A binder for this site on the NEDD8-activating protein Uba3 faces a mixed chemical problem. Aromatic rings and prolines, which favor burial, lie beside acidic side chains, which are costly to take out of water without a polar partner.

The target sequence is: MVFNDTDGLYTYTFEAEKKDDCPACSQRPQTLTFPEDVTLKSVIDFLMESPAYQMKAPGLTTMIDGKNKTLYMQSVKSIEERTKQNLPKKLKDIGLIDGQEVVVADGTTPKPLICRIHFSSGME

The starting binder is a nanobody: QVQLVESGGGLVQAGASLRLSCAASGSSSYYGTSRMGWYRQAPGKQRELVAAIFIKLYMSNYADSVKGRFTISRDRAKNMVYLQMNSLKPEDTAVYYCNFKWRDGDRKENSWGQGTQVTVSS

Predicted starting complex, target first:
């Protein structure tokens, strides 16, 4: 009851695991390390344009201050219009902290991908 | 807008190495925020993305079929991207294409080079 999978903004997740043979859309949690100044747009581009993922229209949700927050969703036009303002923002400015878990949903995968985000300061 | 020229292809024996080069020129407004990728296309197959470098993220990523054997890298000063291909196999035979992708809202670019042939004989 305290945390649940109910949808608050069309971004509610599901719990069932059905498919396990998609290398680019792995069902296992993924750890990703980005520069501290990474923007949401850069993360979206990475998910779409990496050989390992090649997602078509990834949407990202997370929990910030105990609330579900849709960072960006492009599969529903009205939600995209409300969330696209987040794309130029740095993840840390949106409120993500080191070790933050983000749920990534895309139509190319039957299950969401869980990404654990770390930030790197050593990119000179 | 970005012009891409590949070089370094050729005929080699299985187990050999090759290094492909991609020279990029043109507009500089998107340097540092763009993705450079290497695709390959074997006869009768669809073009596949095998390696990508995300310049602003300081990250590289590979298809499972080449991971551990191929390395993508770049020379910022010369605006060059390289693909080091080690332990080459006959199934690596393909035309290799350098690709530049950039997107900002509705603006986008998806530029390709002419390709360079890599042939790996057994």

Numbering runs sequentially along each chain and follows no antibody scheme. All structures and outcomes here are computed predictions, and none has been checked by experiment.

In the starting model, the binder's CDR2 covers target Phe34, Phe46 and Pro51. Binder Arg35 and Lys101 form salt bridges with target Glu49, and binder Arg103 forms one with target Asp45. Each mutant is built on the best design so far, called the template, and its substitutions are kept only if it improves on that design.

As far as predicted binding goes, R35N+Y58R+K101L is strongly detrimental. The mutant cannot be placed reliably on the target, so its contacts are unknown. Neutral asparagine and leucine replace both positive partners of target Glu49, a plausible cause, although the tyrosine resting on target Pro35 and Met123 is also gone.

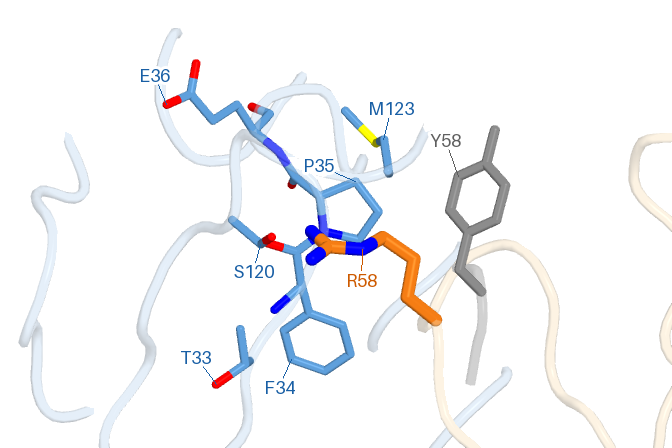
Y58R overlaid on the template's pose near target Pro35 and Met123, with the old side chain gray, the new one orange and target residues blue. In every panel, a dashed line is a polar contact in that particular model; only those that persist from model to model count as bonds in the text.

In the A52I+Y58S+R103D mutant, the binder's modelled hold is weaker. All three new side chains only graze the target. Binder Asp103 puts a negative charge where arginine paired with target Asp45. Binder Arg35 now bridges to that aspartate but loses its hydrogen bond to the backbone of target Glu49, apparently an incomplete repair.

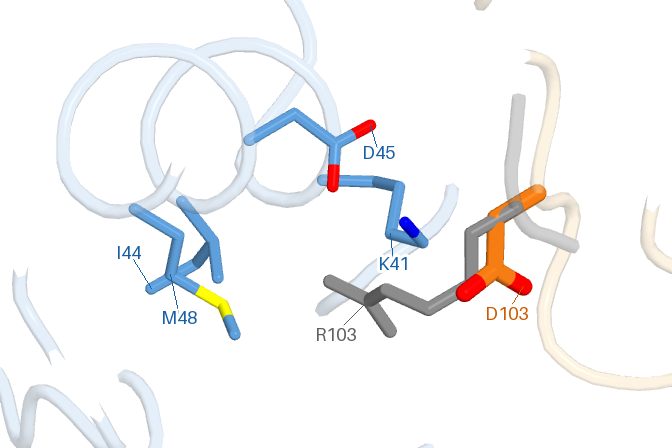
R103D beside target Lys41 and Asp45.

Swapping in Y58R+M59L+K108R is expected to make a stronger binder, and this mutant becomes the template. Binder Arg58 lies against target Pro35 and Gly122 and adds a hydrogen bond to the backbone of target Met123. Binder Leu59 covers target Phe34 and Phe46 as methionine did, while Arg108, like the lysine before it, finds no lasting partner. The new bond and the less flexible leucine may both help, but their effects cannot be separated.

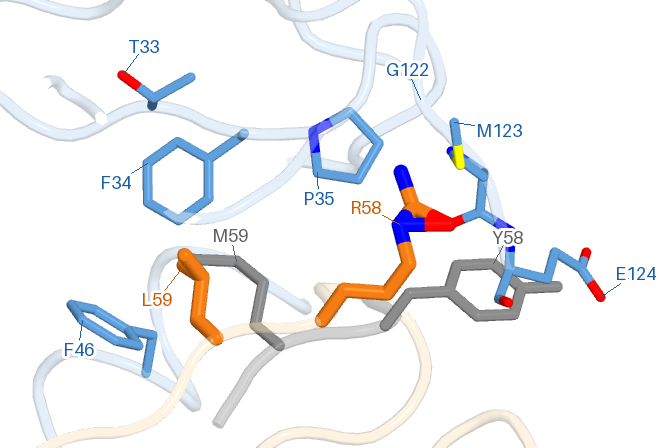
Y58R and M59L with target Phe34, Pro35, Phe46 and Met123.

For Y30D+R35N+E109Y, the computed verdict is a large loss, with no dependable binding geometry. Of the replaced residues, only binder Arg35 steadily touched the target. Asparagine is uncharged and probably too short to reproduce its bonds to target Glu49, though the other substitutions could act indirectly.

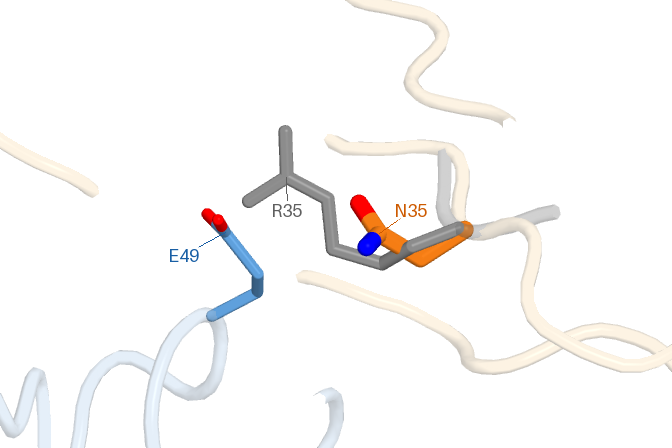
R35N overlaid on the template's pose beside target Glu49.

The R35H+L57W+R103Y form is predicted to grip far less tightly, and its placement is uncertain. Mostly neutral histidine and tyrosine replace the arginines that paired with target Glu49 and Asp45. Tryptophan may also crowd the space that binder Leu57 filled among target Phe34, Val38 and Phe46.

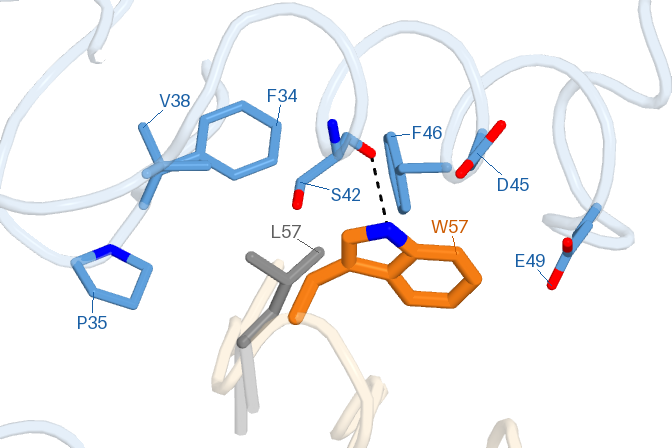
L57W among target Phe34, Val38 and Phe46.

According to the prediction, R35P+L59F+D104G binds much worse than the template, and no trustworthy complex emerges. Proline cannot supply arginine's bonds to target Glu49 and may distort the binder's backbone. Phenylalanine adds bulk where binder Leu59 already met two target rings, while the lost Asp104 only brushed target Lys41.

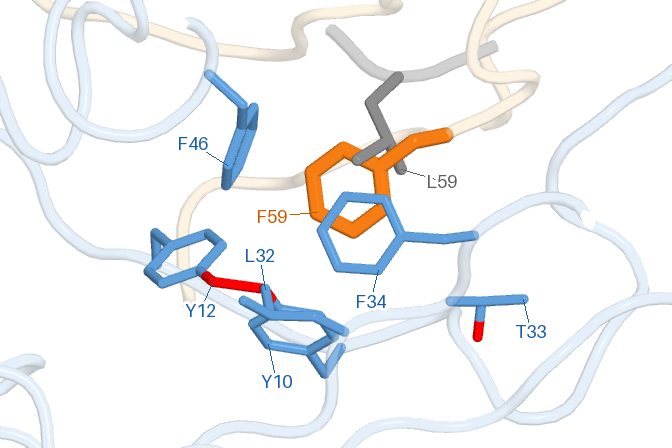
L59F near target Leu32, Phe34 and Phe46.

For modelled binding, R35T+A52F+K56S is highly detrimental, leaving the binder's position unresolved. Target Glu49 again loses its arginine partner. In addition, a large ring replaces the methyl group of binder Ala52 against target Pro51, where room may be limited. Binder Lys56 had only glancing contacts to lose.

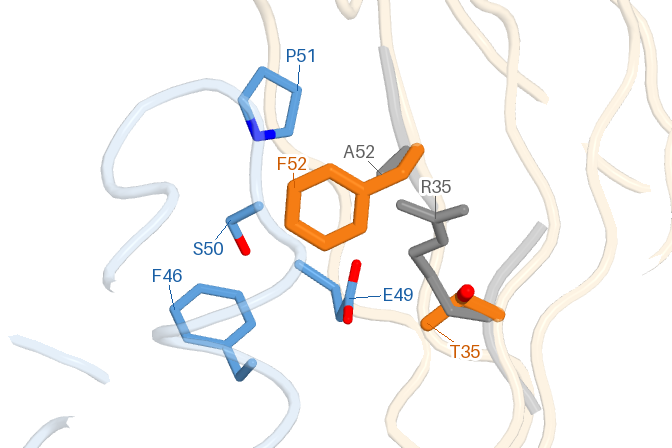
A52F and R35T overlaid on the template's pose near target Glu49 and Pro51.

With L59M+E109Y+N110D, the predicted hold on the target is much weaker. Binder Met59 still meets target Phe34 and Phe46, and positions 109 and 110 make no stable contact before or after. Yet binder Arg35 and Lys101 both lose their salt bridges to target Glu49, which pairs with Arg108 instead, and binder Leu57 leaves target Val38. Substitutions outside the interface may thus disturb it, perhaps by reshaping CDR3.

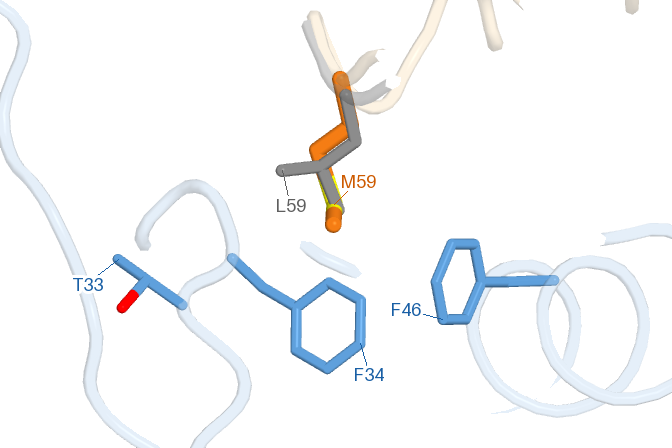
L59M beside target Thr33, Phe34 and Phe46.

Introducing Y30I+L59M+G105Y is expected to leave a weaker binder. Methionine keeps leucine's contacts with target Phe34 and Phe46, and the other two positions remain without steady partners. The contacts do not explain this result.

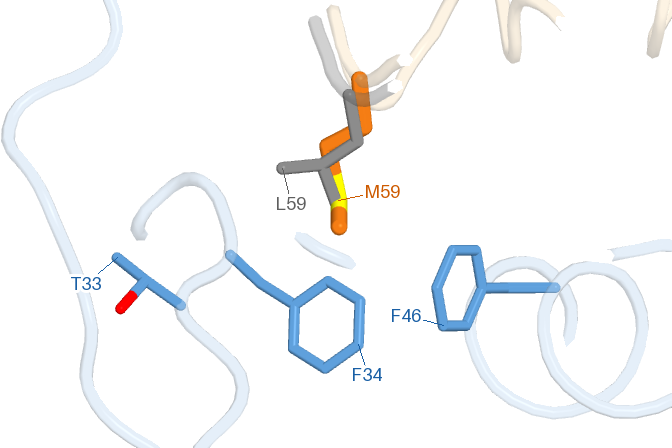
L59M with the rings of target Phe34 and Phe46.

The predicted verdict on F54L+R103W+D104L is a heavy loss, without a credible docked structure. Binder Phe54 spanned target Phe46, Glu49 and Ser50, a surface that leucine may cover less well. Tryptophan also cannot replace the salt bridge from binder Arg103 to target Asp45.

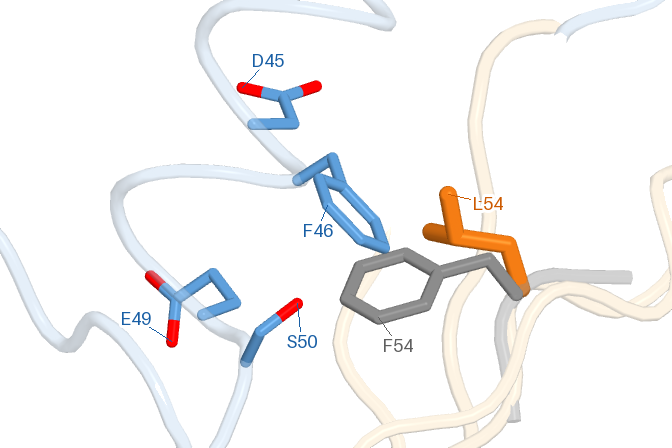
F54L overlaid on the template's pose near target Phe46, Glu49 and Ser50.

The A52F+L57S+N61Q form grips far less tightly in the model and has no well-defined orientation. Serine removes most of the nonpolar surface of binder Leu57, and phenylalanine may crowd target Pro51. Glutamine keeps the amide of binder Asn61, but its extra length could misplace the hydrogen bond to the backbone of target Ala52.

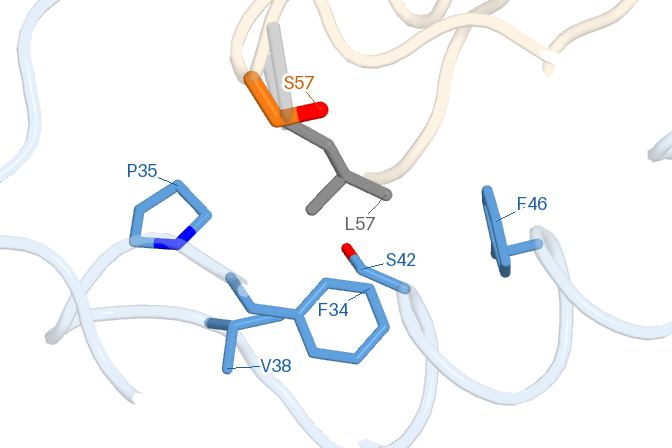
L57S overlaid on the template's pose near target Phe34, Val38 and Phe46.

By the prediction, L57Y+L59V+R103Y binds much worse than the template, and its contacts cannot be assigned. Of the two binder leucines covering target Phe34 and Phe46, one grows and the other shrinks, which may spoil the fit. Removing the charge opposite target Asp45 is an equally plausible cause.

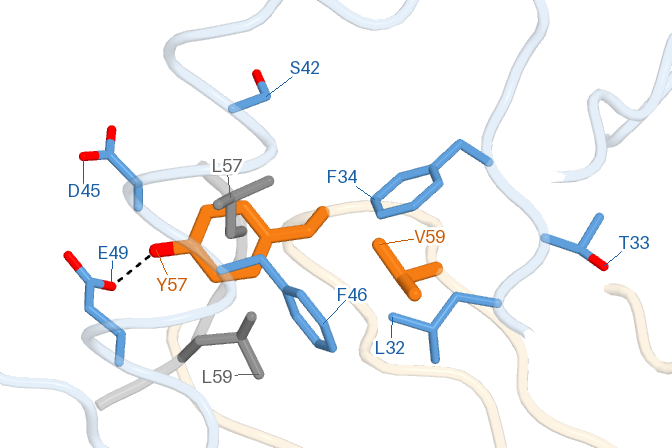
L57Y and L59V around target Phe34 and Phe46.

In terms of computed binding, R35K+F54W+R58G is severely detrimental and gives no reliable arrangement. Lysine keeps the charge facing target Glu49 but lacks arginine's broad hydrogen-bonding group. Tryptophan enlarges a ring already in contact, and glycine removes the side chain that lay against target Pro35. Any of these could contribute.

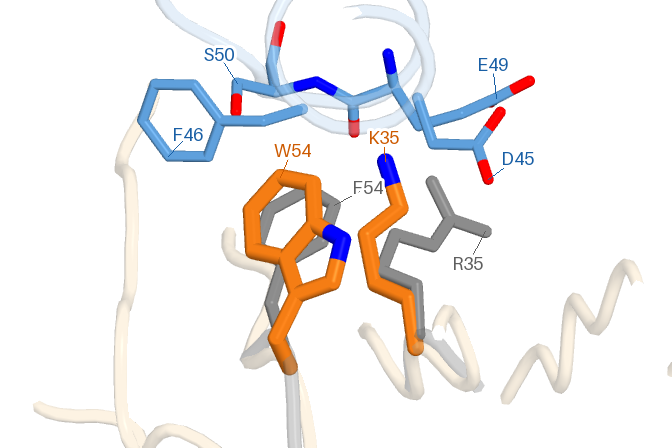
F54W and R35K overlaid on the template's pose near target Phe46 and Glu49.

In the R35K+L59M+K101N mutant, the modelled hold is far weaker. Binder Lys35 retains the salt bridge to target Glu49 but not the backbone hydrogen bond, and Asn101 scarcely reaches that glutamate. Binder Met59 preserves the aromatic contacts. The pattern suggests that a single lysine is a poor substitute for the original set of bonds.

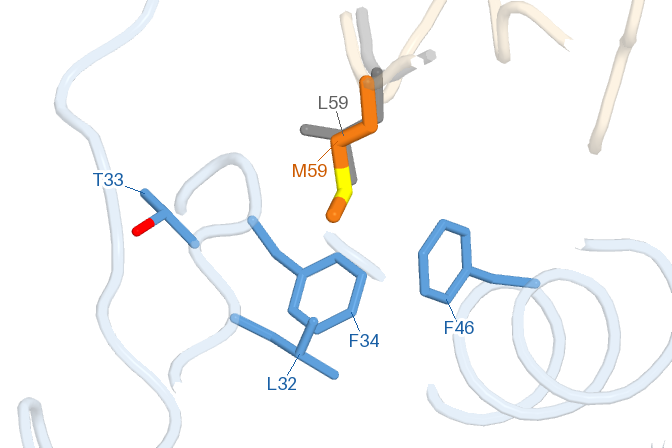
L59M near target Leu32, Phe34 and Phe46.

Swapping in R58S+L59F+R103Y is predicted to leave a much weaker binder, with no settled position on the target. Serine probably cannot match the reach of binder Arg58 to target Met123. The other substitutions add bulk beside target Phe34 and remove the salt bridge to target Asp45.

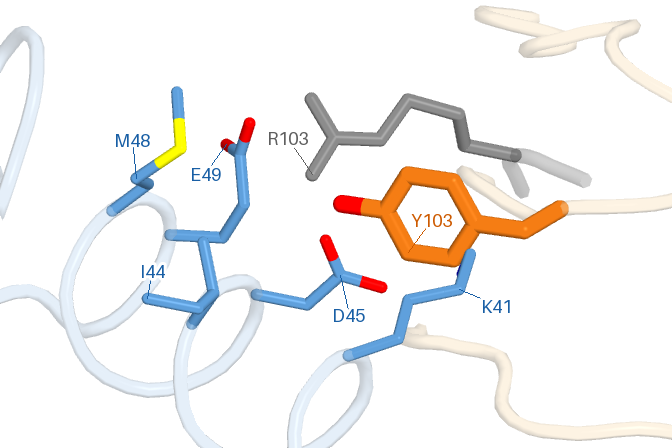
R103Y overlaid on the template's pose near target Lys41 and Asp45.

For K56L+R58L+D104A, the modelled verdict is a large loss, and the complex is too uncertain to interpret. Binder Lys56 and Asp104 only skimmed the target, whereas Arg58 hydrogen-bonded to the backbone of target Met123, which a leucine side chain cannot do. Nonpolar replacements may suit this edge of the site poorly.

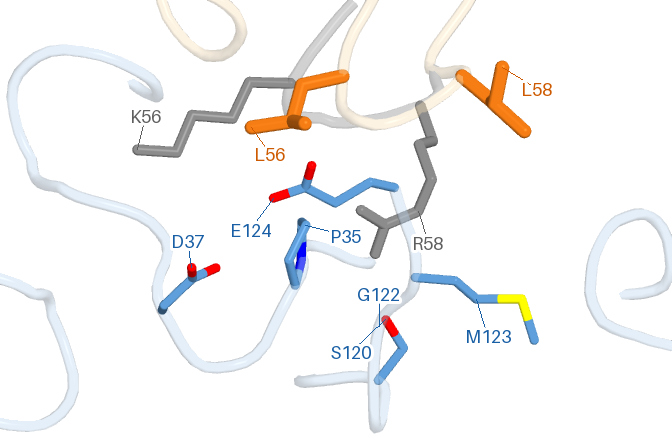
R58L and K56L overlaid on the template's pose near target Pro35, Asp37 and Met123.

The S34I+M36I+G105P form is predicted to grip more tightly and becomes the template. Binder Ser34 had no steady contact, but Ile34 rests against target Asp45 and Glu49, a reminder that charged residues also offer carbon atoms for packing. Binder Asn61 gains contact with target Phe46, while Leu57 loses target Val38. Binder positions 36 and 105 still make no regular contact, but may shape the fold or stiffen CDR3, so the credit belongs to the set.

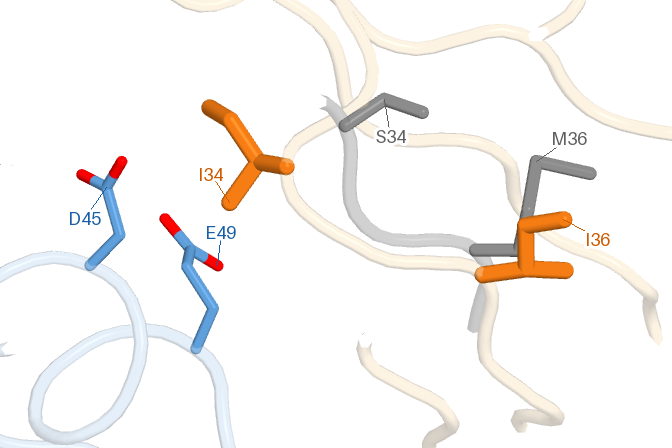
S34I and M36I with target Asp45 and Glu49.

According to the prediction, I34Y+A52V+R108D binds worse than the template. In that template, binder Arg108 now bridges to target Asp45 and Glu49 and leans on target Met48. Aspartate loses these contacts and is probably repelled. Binder Tyr34 loses isoleucine's packing, although Val52 still meets target Pro51. The hydrogen bond from binder Arg35 to the target backbone also disappears, along with some packing by binder Arg58 and Asn61.

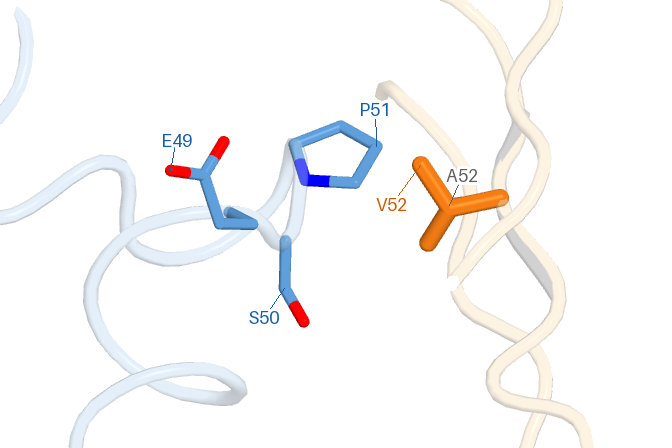
A52V near target Ser50 and Pro51, with the template overlaid on the mutant's pose.

The best design overall carries Y58R+M59L+K108R and S34I+M36I+G105P. It has a confidently modelled interface and is predicted to bind far better than the starting nanobody.

Its sequence is: QVQLVESGGGLVQAGASLRLSCAASGSSSYYGTIRIGWYRQAPGKQRELVAAIFIKLRLSNYADSVKGRFTISRDRAKNMVYLQMNSLKPEDTAVYYCNFKWRDPDRRENSWGQGTQVTVSS

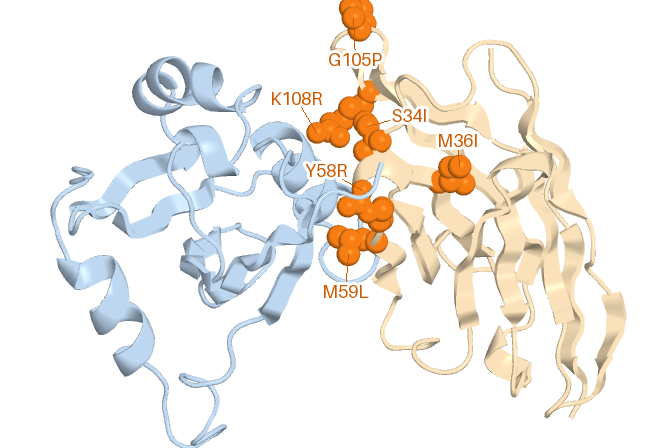
The whole final complex, with the target pale blue, the binder pale orange and side chains that differ from the start as orange spheres.

The predictions favor a binder that surrounds target Asp45 and Glu49 with long, positive side chains: Arg35, Lys101, Arg103 and Arg108, with Ile34 packed alongside. Every mutant that replaces Arg35 fares far worse, even with lysine, although each also carries other substitutions.

Over target Phe34, Phe46 and Pro51, the models prefer closely fitted nonpolar residues on the binder: Phe54, leucines at 57 and 59, and a small Ala52. At the margins they favor binder Arg58 beside target Pro35 and Met123, and binder Asn61 hydrogen-bonded to the target backbone. They argue against neutral or acidic replacements in the positive cluster, larger rings at binder positions 52, 54, 57 and 59, and assuming that a CDR3 residue is free to change because it makes no contact.